# Covering a helical surface on UPF0235 protein DWH78_15465

## The surface under the binder

What does the binder cover? The target is UPF0235 protein DWH78_15465 from Planctomycetota, and the covered face is built mostly from its helices. It is largely apolar, with a tryptophan at one end, a proline at the other, and a few polar and charged groups along the edge.

Target sequence: MTLSESWASCVKHLRGSVATLSELSAALLQTPDGVVIRVYVQPKARREQIVGMHGDRLKLAVTEPPDKGKATAAVLRLLAASVNIAPSQTETIRGDISRQKDVLLRGLTVPQVAAAILEVLKIAR

Starting binder, the first reference: SEAMRRFLELARRIFERIGAGASEEEIERLIRELRRLAEPQGSLLFAVLFEIVLRHIRRALRRRRAQ

The predicted pose of the binder on its target:
Amino acid sequence: MTLSESWASCVKHLRGSVATLSELSAALLQTPDGVVIRVYVQPKARREQIVGMHGDRLKLAVTEPPDKGKATAAVLRLLAASVNIAPSQTETIRGDISRQKDVLLRGLTVPQVAAAILEVLKIAR
Amino acid sequence: SEAMRRFLELARRIFERIGAGASEEEIERLIRELRRLAEPQGSLLFAVLFEIVLRHIRRALRRRRAQ
């Protein structure tokens, strides 16, 4: 990829992100410890992915079944990988056994999380 | 908006300077200028746009080093 293509790719990501950012920001809360992200979890999916918005939550698909914390562990791993942090920097703070979960992503800011998620959504399509 | 136009112009210039072989010190100075354009806006939008541009800049620099 040439550097003129790098700028063009950047511009496409910037333009494609503007509409989604307002919806995504509803799912993100800055705290002193990091960012709390509100998600909706679809277990037993064909593949692991960040799907898009489901109301005011980010919809995540994971292949693991919902029982015994398997889906929750998969959600934490998916989020950690998507924002480039260690799984140990993630934890469920609400909804541990629910499809609607709130997850703390330690050591990040809302702009950092939003940028990472927006890029993942663009790549997944 | 005028702020958005200035932001995008400086961002584009950074990619041009990377392609021209500018030193990492010059690129870091330009990144600091870009941040100074974004911060006064006080908006989530500009903060996110800055983070997106920064990610692409880092990717471009890695590609330059690999060549």
């Amino acid at each position: 990829m040439t550097l003129s293509e790098s700028w063009a790719s950047c511009v496409k990501h910037l333009r494609g992100s503007v509409a989604t950012l307002s919806e995504l920001s509803a799912a993100l809360l800055q705290t002193p410890d990091g960012v709390v992200i509100r998600v909706y979890v679809q277990p037993k999916a064909r593949r692991e992915q960040i799907v898009g918005m489901h109301g005011d939550r980010l919809k995540l698909a994971v292949t693991e079944p919902p029982d015994k914390g398997k889906a929750t562990a998969a959600v934490l791993r998916l989020l950690a990988a998507s924002v480039n942090i260690a799984p140990s920097q993630t934890e469920t703070i609400r909804g541990d056994i629910s499809r609607q979960k709130d997850v703390l992503l330690r050591g990040l800011t809302v702009p950092q999380v939003a940028a990472a998620i927006l890029e993942v959504l663009k790549i997944a399509r | 908006s005028e702020a958005m136009r200035r932001f995008l112009e400086l961002a584009r210039r950074i990619f041009e300077r990377i392609g021209a072989g500018a030193s990492e010190e010059e690129i870091e100075r330009l990144i600091r200028e870009l941040r100074r354009l974004a911060e006064p806006q006080g908006s989530l939008l500009f903060a996110v746009l800055f983070e997106i541009v920064l990610r692409h800049i880092r990717r471009a620099l890695r590609r330059r080093r690999a060549q």

How does the binder sit there? It is a 67-residue minibinder that uses helix 1 and helix 3. Binder Ala11, Arg12 and Phe15 meet target Trp7. Leu44, Leu45, Ala47, Val48 and Glu51 cover the target's Leu21 and Pro111 region, while Ile52 and Val53 reach Leu14. Arg55 and Arg59 form salt bridges with target Glu119, and His56 hydrogen-bonds to His13.

How is binding judged? Structures and outcomes alike are computed, inferred from modelled interfaces rather than measured. Each mutant is compared with the reference, the best design so far.

## The Leu21 and Pro111 end, and Trp7

Does the mutant with leucine 45 to valine and glutamate 51 to aspartate represent a predicted improvement in binding?

Prediction: No, a large regression; the reference stays. Val45 still touches target Leu21, but Asp51 loses Glu51's contacts with Pro111 and Gln112, and the salt bridge from Arg59 to Glu119 also goes. Aspartate's shorter side chain probably costs reach, though the two mutations are not separated.

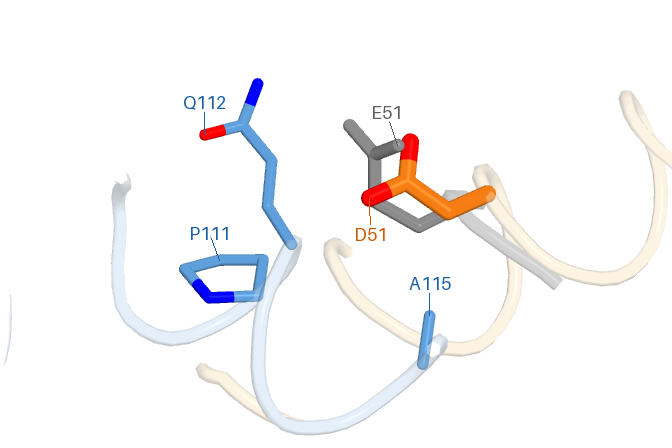
Glutamate 51 to aspartate near target Pro111, Gln112 and Ala115; old side chain gray, new one orange, target residues blue. Dashes in these pictures mark polar contacts in a single prediction; the text goes by what most predictions agree on, which may be fewer bonds.

What is the expected binding outcome of arginine 12 to methionine with leucine 45 to methionine?

Prediction: Probably diminished binding, so the reference stays. Met12 still lies against target Trp7, and Met45 keeps Leu21 while adding Val18. Nothing is lost on paper, so the contacts do not explain the drop.

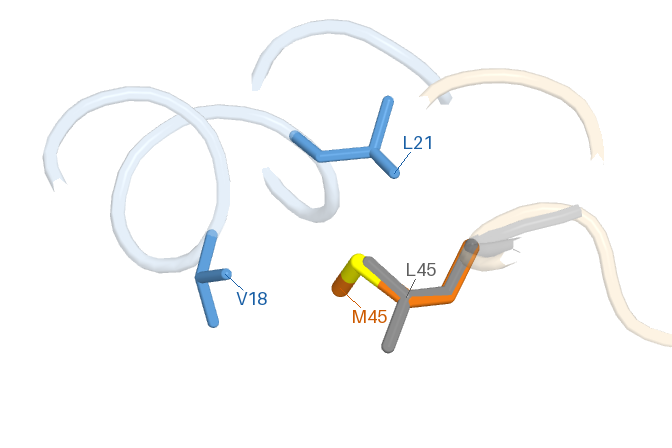
Leucine 45 to methionine, with target Val18 and Leu21.

In which direction do arginine 12 to glutamate and valine 48 to threonine shift predicted affinity?

Prediction: Neither direction; affinity is likely about unchanged, and the reference is kept. Glu12 still touches target Trp7. Thr48 gives up Pro111 but holds Leu21 and Ala114 and gains Ala115. Threonine is close to valine in size, which may be why the patch stays mostly covered.

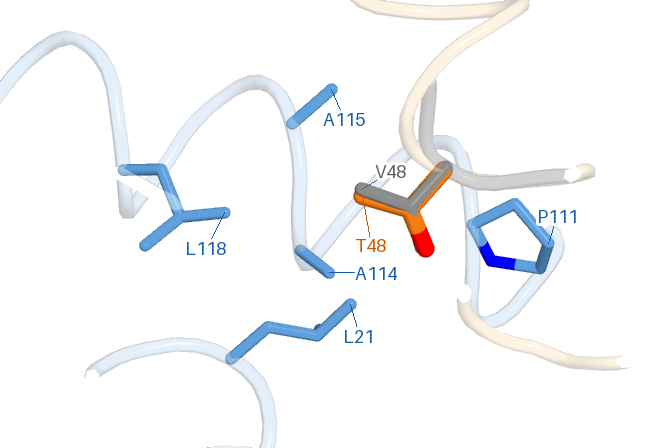
Valine 48 to threonine, with target Leu21, Pro111, Ala114, Ala115 and Leu118.

## The Glu119 edge and the Trp7 end

Is it true, as my colleague thinks, that the mutant with proline 40 to alanine and arginine 55 to alanine is predicted to bind more poorly than the reference?

Prediction: No, it likely binds more strongly, and it becomes the new reference. Position 40, in helix 2, touches nothing on the target before or after. Ala55 gives up Arg55's contact with Ala116 and its salt bridge with Glu119. Elsewhere, binder Val48 gains Ala115, and Arg63 trades Met1 for a hydrogen bond to Ser6. These contacts do not clearly explain the gain.

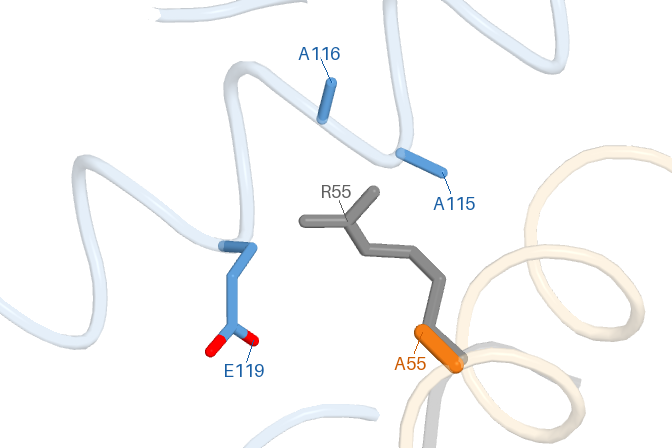
Arginine 55 to alanine, with target Ala115, Ala116 and Glu119.

Does the mutant with alanine 11 to glutamine and glutamate 51 to methionine represent a predicted improvement?

Prediction: No, a large regression; the reference stays. In the reference, Ala11 sits on target Trp7 and Glu51 on Pro111 and Gln112. The mutant cannot be placed with confidence, so it has no new contacts worth reading. Either mutation, or both, could be responsible.

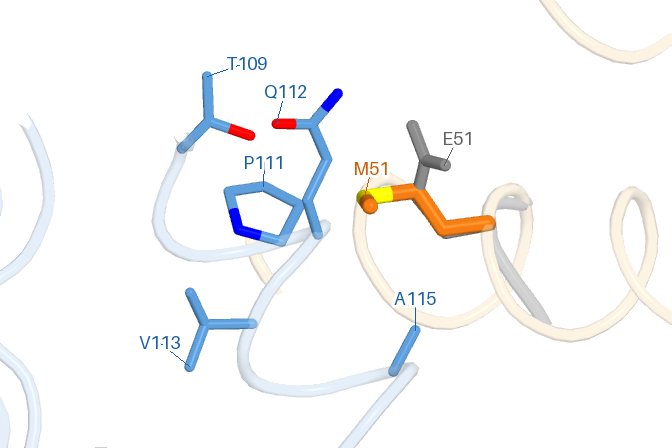
Glutamate 51 to methionine, laid onto the earlier design's pose, with target Thr109, Pro111, Gln112, Val113 and Ala115.

What is the expected binding outcome of valine 48 to isoleucine with valine 53 to isoleucine?

Prediction: Probably diminished binding, and the reference stays. Ile48 keeps Leu21, Pro111 and Ala114 but loses Ala115; Ile53 keeps Cys10 and Leu14. Neighboring Leu49 loses Leu14, and Arg59 now lies near Lys122, a like charge. The added bulk may disturb a close fit.

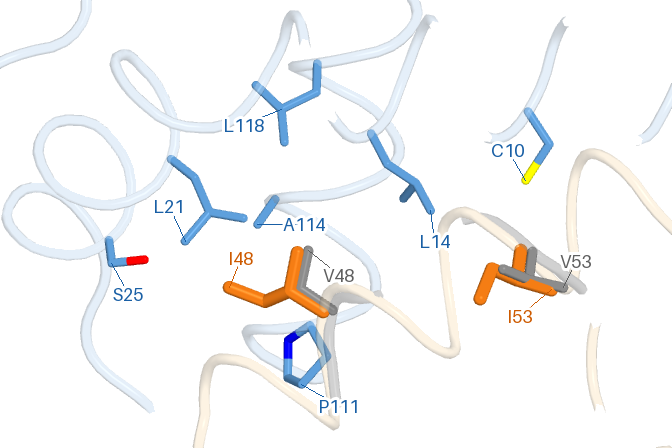
Valines 48 and 53 to isoleucine, with target Cys10, Leu14, Leu21, Ser25, Pro111, Ala114 and Leu118.

In which direction do phenylalanine 15 to alanine and glutamate 16 to lysine shift predicted affinity?

Prediction: Neither direction; affinity is likely about unchanged, and the reference is kept. Phe15 covers target Leu3, Ser6, Trp7 and Cys10, whereas Ala15 holds only Leu3. Position 16 has almost no contact either way. His56 gains a hydrogen bond to Glu119 and Ala60 reaches Leu3, which may offset part of the loss.

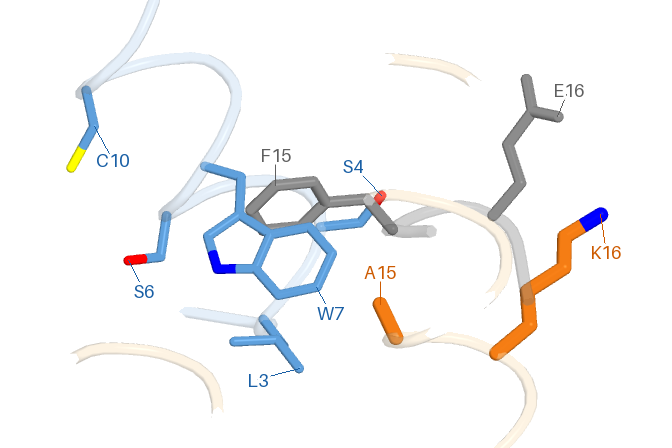
Phenylalanine 15 to alanine and glutamate 16 to lysine, with target Leu3, Ser4, Ser6, Trp7 and Cys10.

Is it true, as my colleague thinks, that the mutant with phenylalanine 15 to valine and leucine 44 to phenylalanine is predicted to bind more poorly than the reference?

Prediction: Yes, your colleague is likely right, and the reference stays. Val15 keeps only Leu3. Phe44 broadens its reach from Pro111 to Leu21, Ser25 and Val110 as well, but binder Leu45 loses Leu21. Perhaps the larger ring displaces its neighbor; the contacts at position 15 resemble those of Ala15, which came out level.

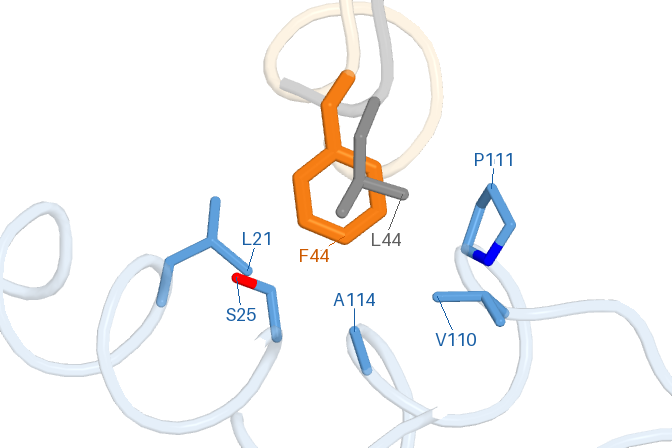
Leucine 44 to phenylalanine, with target Leu21, Ser25, Val110, Pro111 and Ala114.

Does the mutant with arginine 12 to methionine and arginine 63 to serine represent a predicted improvement?

Prediction: No, a regression; the reference stays. Met12 keeps target Trp7. Ser63 loses Arg63's hydrogen bond to Ser6 and only grazes Met1, probably because serine is much shorter. Which mutation matters more is unresolved.

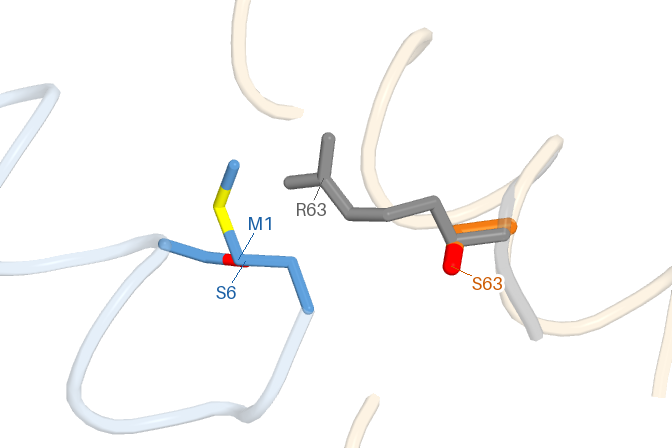
Arginine 63 to serine, with target Met1 and Ser6.

## Leu44, Ala11 and their neighbors

What is the expected binding outcome of leucine 44 to tyrosine with histidine 56 to serine?

Prediction: Probably diminished binding, so the reference stays. Tyr44 swaps Pro111 for Leu21, Ser25 and Val110, while binder Leu45 loses Leu21. Ser56 keeps Cys10 but not His56's hydrogen bond to target His13. That lost polar contact may contribute, alongside the change at 44.

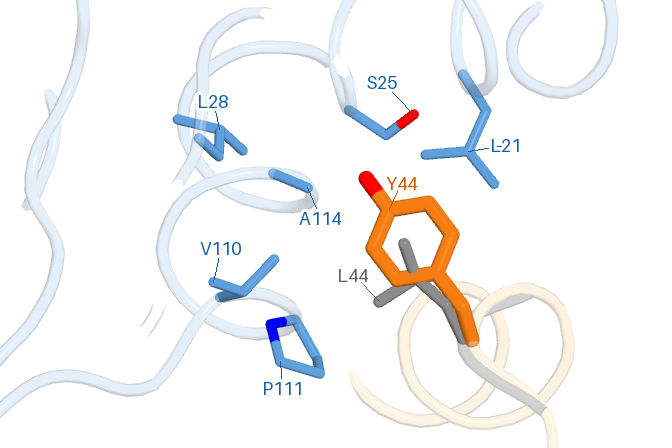
Leucine 44 to tyrosine, with target Leu21, Ser25, Leu28, Val110, Pro111 and Ala114.

In which direction do alanine 11 to lysine and glutamate 51 to phenylalanine shift predicted affinity?

Prediction: Downward; affinity likely drops by a large margin, and the reference stays. Phe51 still covers Pro111 and Gln112, but Lys11 leaves Trp7, and binder Phe15 loses Ser6, Trp7 and Cys10. A long, charged side chain may suit the space beside the tryptophan poorly, though Phe51 also removes an acid.

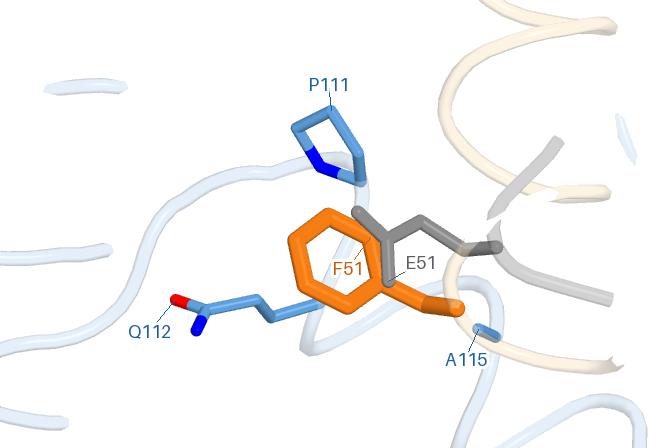
Glutamate 51 to phenylalanine, with target Pro111, Gln112 and Ala115.

Is it true, as my colleague thinks, that the mutant with alanine 11 to arginine and arginine 12 to glutamine is predicted to bind more poorly than the reference?

Prediction: Yes, your colleague is likely right; the reference stays. Arg11 and Gln12 both leave target Trp7, the first merely brushing Ser6 and the second meeting Leu3. The binder shifts, and Phe15 again loses Ser6, Trp7 and Cys10. Arginine's length at position 11 may force that movement, but position 12 changes too.

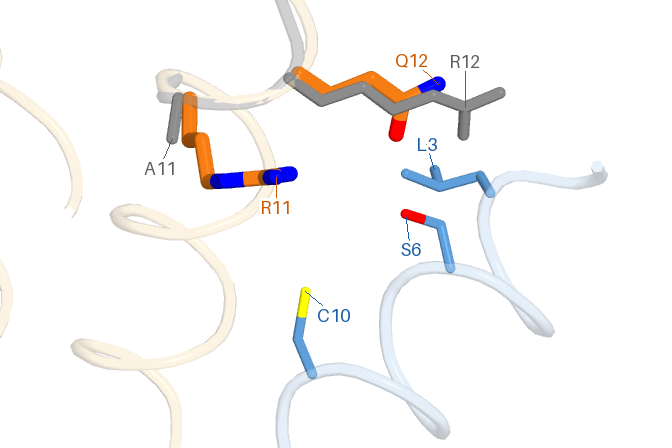
Alanine 11 to arginine and arginine 12 to glutamine, the old binder laid onto the new pose, with target Leu3, Ser6 and Cys10.

Does the mutant with leucine 44 to phenylalanine and arginine 63 to isoleucine represent a predicted improvement?

Prediction: No, a regression; the reference stays. Phe44 again spreads over Leu21, Ser25, Val110 and Pro111. Ile63 exchanges the hydrogen bond to Ser6 for apolar contact with Met1 and Leu3, and Arg64 also reaches Leu3. More contacts accompany a worse outcome, so the contact pattern does not explain it.

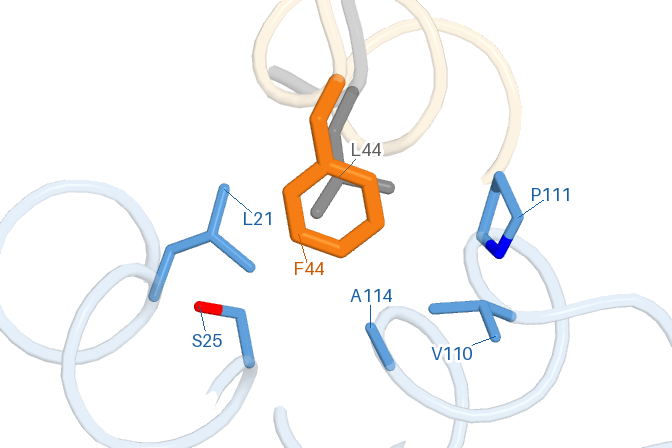
Leucine 44 to phenylalanine, with target Leu21, Ser25, Val110, Pro111 and Ala114.

## The middle and far end of helix 3

What is the expected binding outcome of isoleucine 52 to glutamine with arginine 63 to isoleucine?

Prediction: Probably improved binding, making this mutant the new reference. Gln52 gives up target His13 but keeps Leu14 and Ala115, adds Leu118, and hydrogen-bonds to Ser17 and Glu119. Ile63 trades the hydrogen bond to Ser6 for contact with Leu3. Glutamine's mix of polar and apolar parts plausibly suits this mixed edge, but the pair shares the credit.

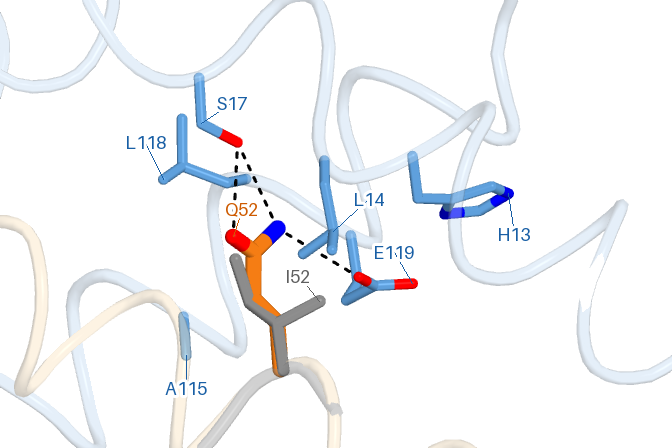
Isoleucine 52 to glutamine, with target His13, Leu14, Ser17, Ala115, Leu118 and Glu119.

In which direction do phenylalanine 15 to histidine and isoleucine 63 to arginine shift predicted affinity?

Prediction: Downward; affinity likely drops by a large margin, and the reference stays. His15 keeps Trp7 but loses Ser6 and Cys10. Arg63 loses Leu3 and finds no steady replacement, while Gln52 loses its hydrogen bond to Glu119. Replacing apolar groups with polar ones at both sites may weaken this end.

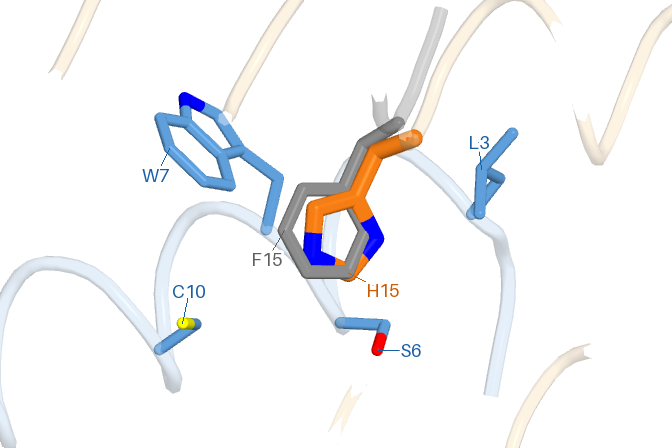
Phenylalanine 15 to histidine, with target Leu3, Ser6, Trp7 and Cys10.

Is it true, as my colleague thinks, that the mutant with phenylalanine 15 to histidine and glutamine 52 to isoleucine is predicted to bind more poorly than the reference?

Prediction: Yes, your colleague is likely right; the reference stays. His15 keeps Ser6 and Trp7 and adds a hydrogen bond to Ser6, but loses Cys10. Ile52 regains His13 yet loses Leu118 and the hydrogen bonds to Ser17 and Glu119, which an apolar side chain cannot make. That loss may outweigh the regained salt bridge from Arg59 to Glu119.

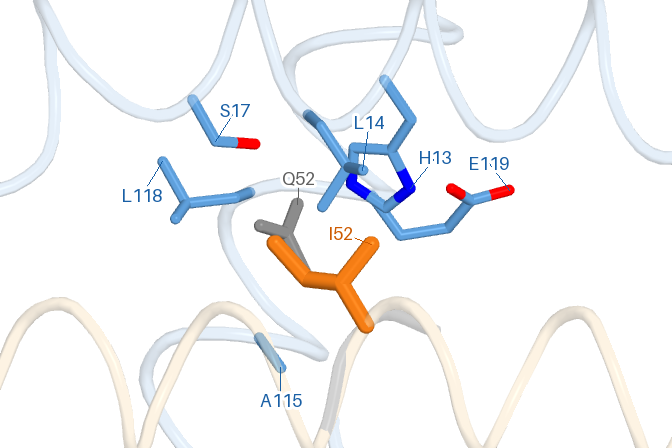
Glutamine 52 to isoleucine, with target His13, Leu14, Ser17, Ala115, Leu118 and Glu119.

Does the mutant with leucine 10 to phenylalanine and phenylalanine 15 to histidine represent a predicted improvement?

Prediction: No, a regression; the reference stays. Position 10 makes no steady target contact before or after. His15 holds Trp7, adds Leu3 and hydrogen-bonds to its backbone, but loses Ser6 and Cys10. Histidine's smaller, more polar ring may cover this apolar area less well, although Phe10 could act indirectly.

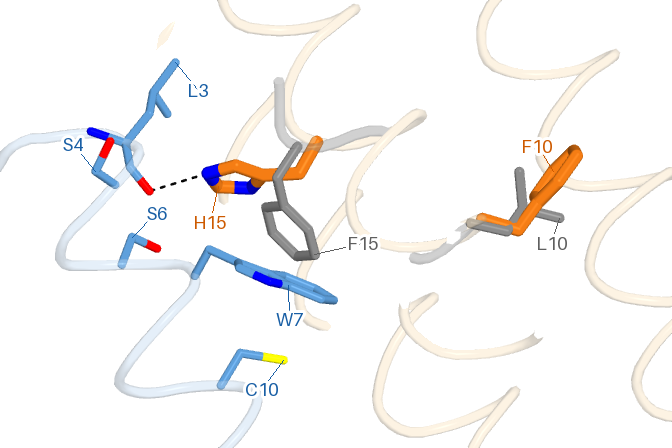
Leucine 10 to phenylalanine and phenylalanine 15 to histidine, with target Leu3, Ser4, Ser6, Trp7 and Cys10.

What is the expected binding outcome of leucine 45 to phenylalanine with valine 48 to glutamate?

Prediction: Probably strongly diminished binding; the reference stays. Leu45 covers target Val18 and Leu21, and Val48 covers Leu21, Pro111, Ala114 and Ala115. The mutant has no trustworthy placement. An acid facing this apolar patch is a likely problem, but Phe45 may add to it.

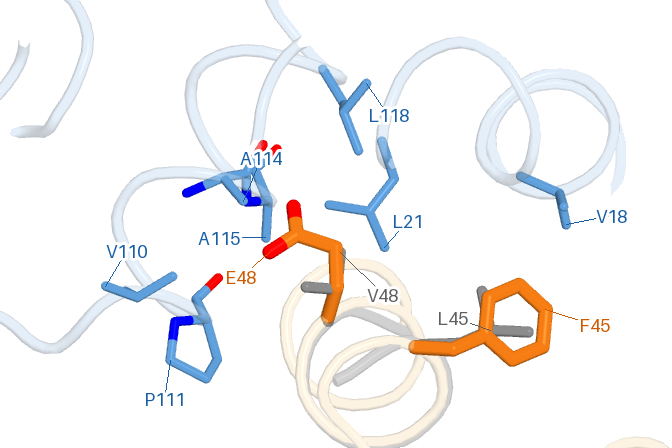
Leucine 45 to phenylalanine and valine 48 to glutamate, laid onto the earlier design's pose, with target Val18, Leu21, Val110, Pro111, Ala114, Ala115 and Leu118.

In which direction do arginine 12 to lysine and alanine 60 to leucine shift predicted affinity?

Prediction: Downward; affinity likely drops by a large margin, and the reference stays. Lys12 keeps both the positive charge and target Trp7. Leu60 makes firmer contact with Ser6 than Ala60 did, but Gln52 and His56 lose their hydrogen bonds to Glu119. Leucine's extra bulk may disturb the fit nearby.

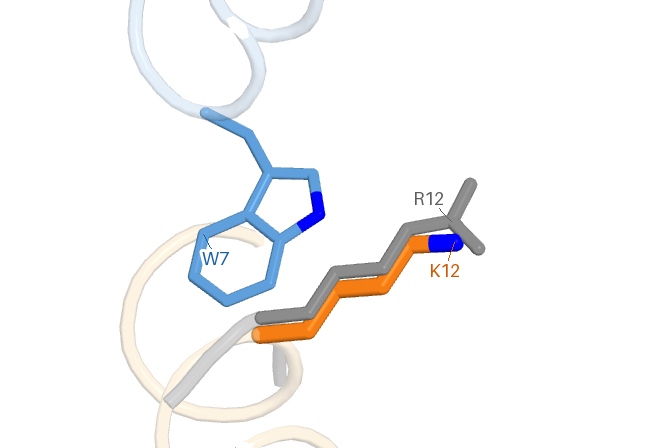
Arginine 12 to lysine, with target Trp7.

## What this target wants from a binder

Which design is the overall best? It is the reference that carries proline 40 to alanine, arginine 55 to alanine, isoleucine 52 to glutamine and arginine 63 to isoleucine. It is predicted to bind far better than the start.

Final binder sequence: SEAMRRFLELARRIFERIGAGASEEEIERLIRELRRLAEAQGSLLFAVLFEQVLAHIRRALRIRRAQ

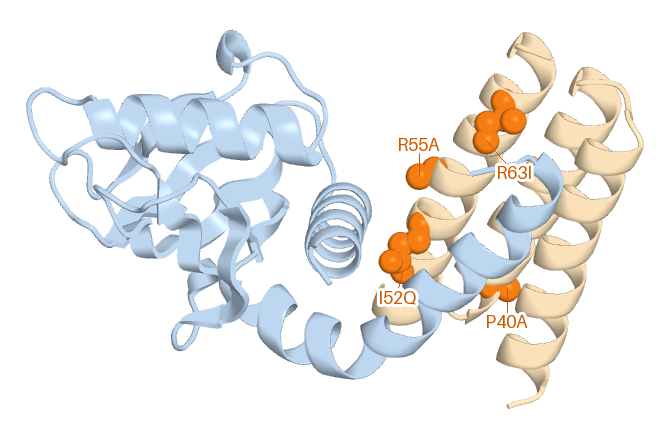
The whole final complex, target pale blue and binder pale orange, with side chains that differ from the start as orange spheres.

Which positions carry the interface, and what do they need? The predictions favor small Ala11 beside target Trp7; glutamine, lysine and arginine there all appear in losing pairs. Arg12 is the safest choice, though glutamate came out level in one pair. Phe15 is favored over valine and histidine, but the level result with alanine leaves its importance in doubt.

On helix 3, the predictions favor Leu44 and Leu45 over every replacement tried, and extra contacts from an aromatic residue at 44 bring no predicted gain. Val48 suits the apolar patch; threonine may be tolerated, but glutamate is best avoided. Glu51 is worth keeping, since aspartate, methionine and phenylalanine all accompany large losses. Gln52 suits the mixed edge near Ser17 and Glu119, and Ile63 suits Leu3, though their gain came jointly. Val53, His56 and Ala60 are also best left alone, on thinner evidence.

What should be avoided? The predictions disfavor long polar side chains at 11, an acid at 48 and added bulk at 44 or 60. Most mutations were tested in pairs, so these are leanings rather than rules, and counting contacts alone would have misjudged several mutants.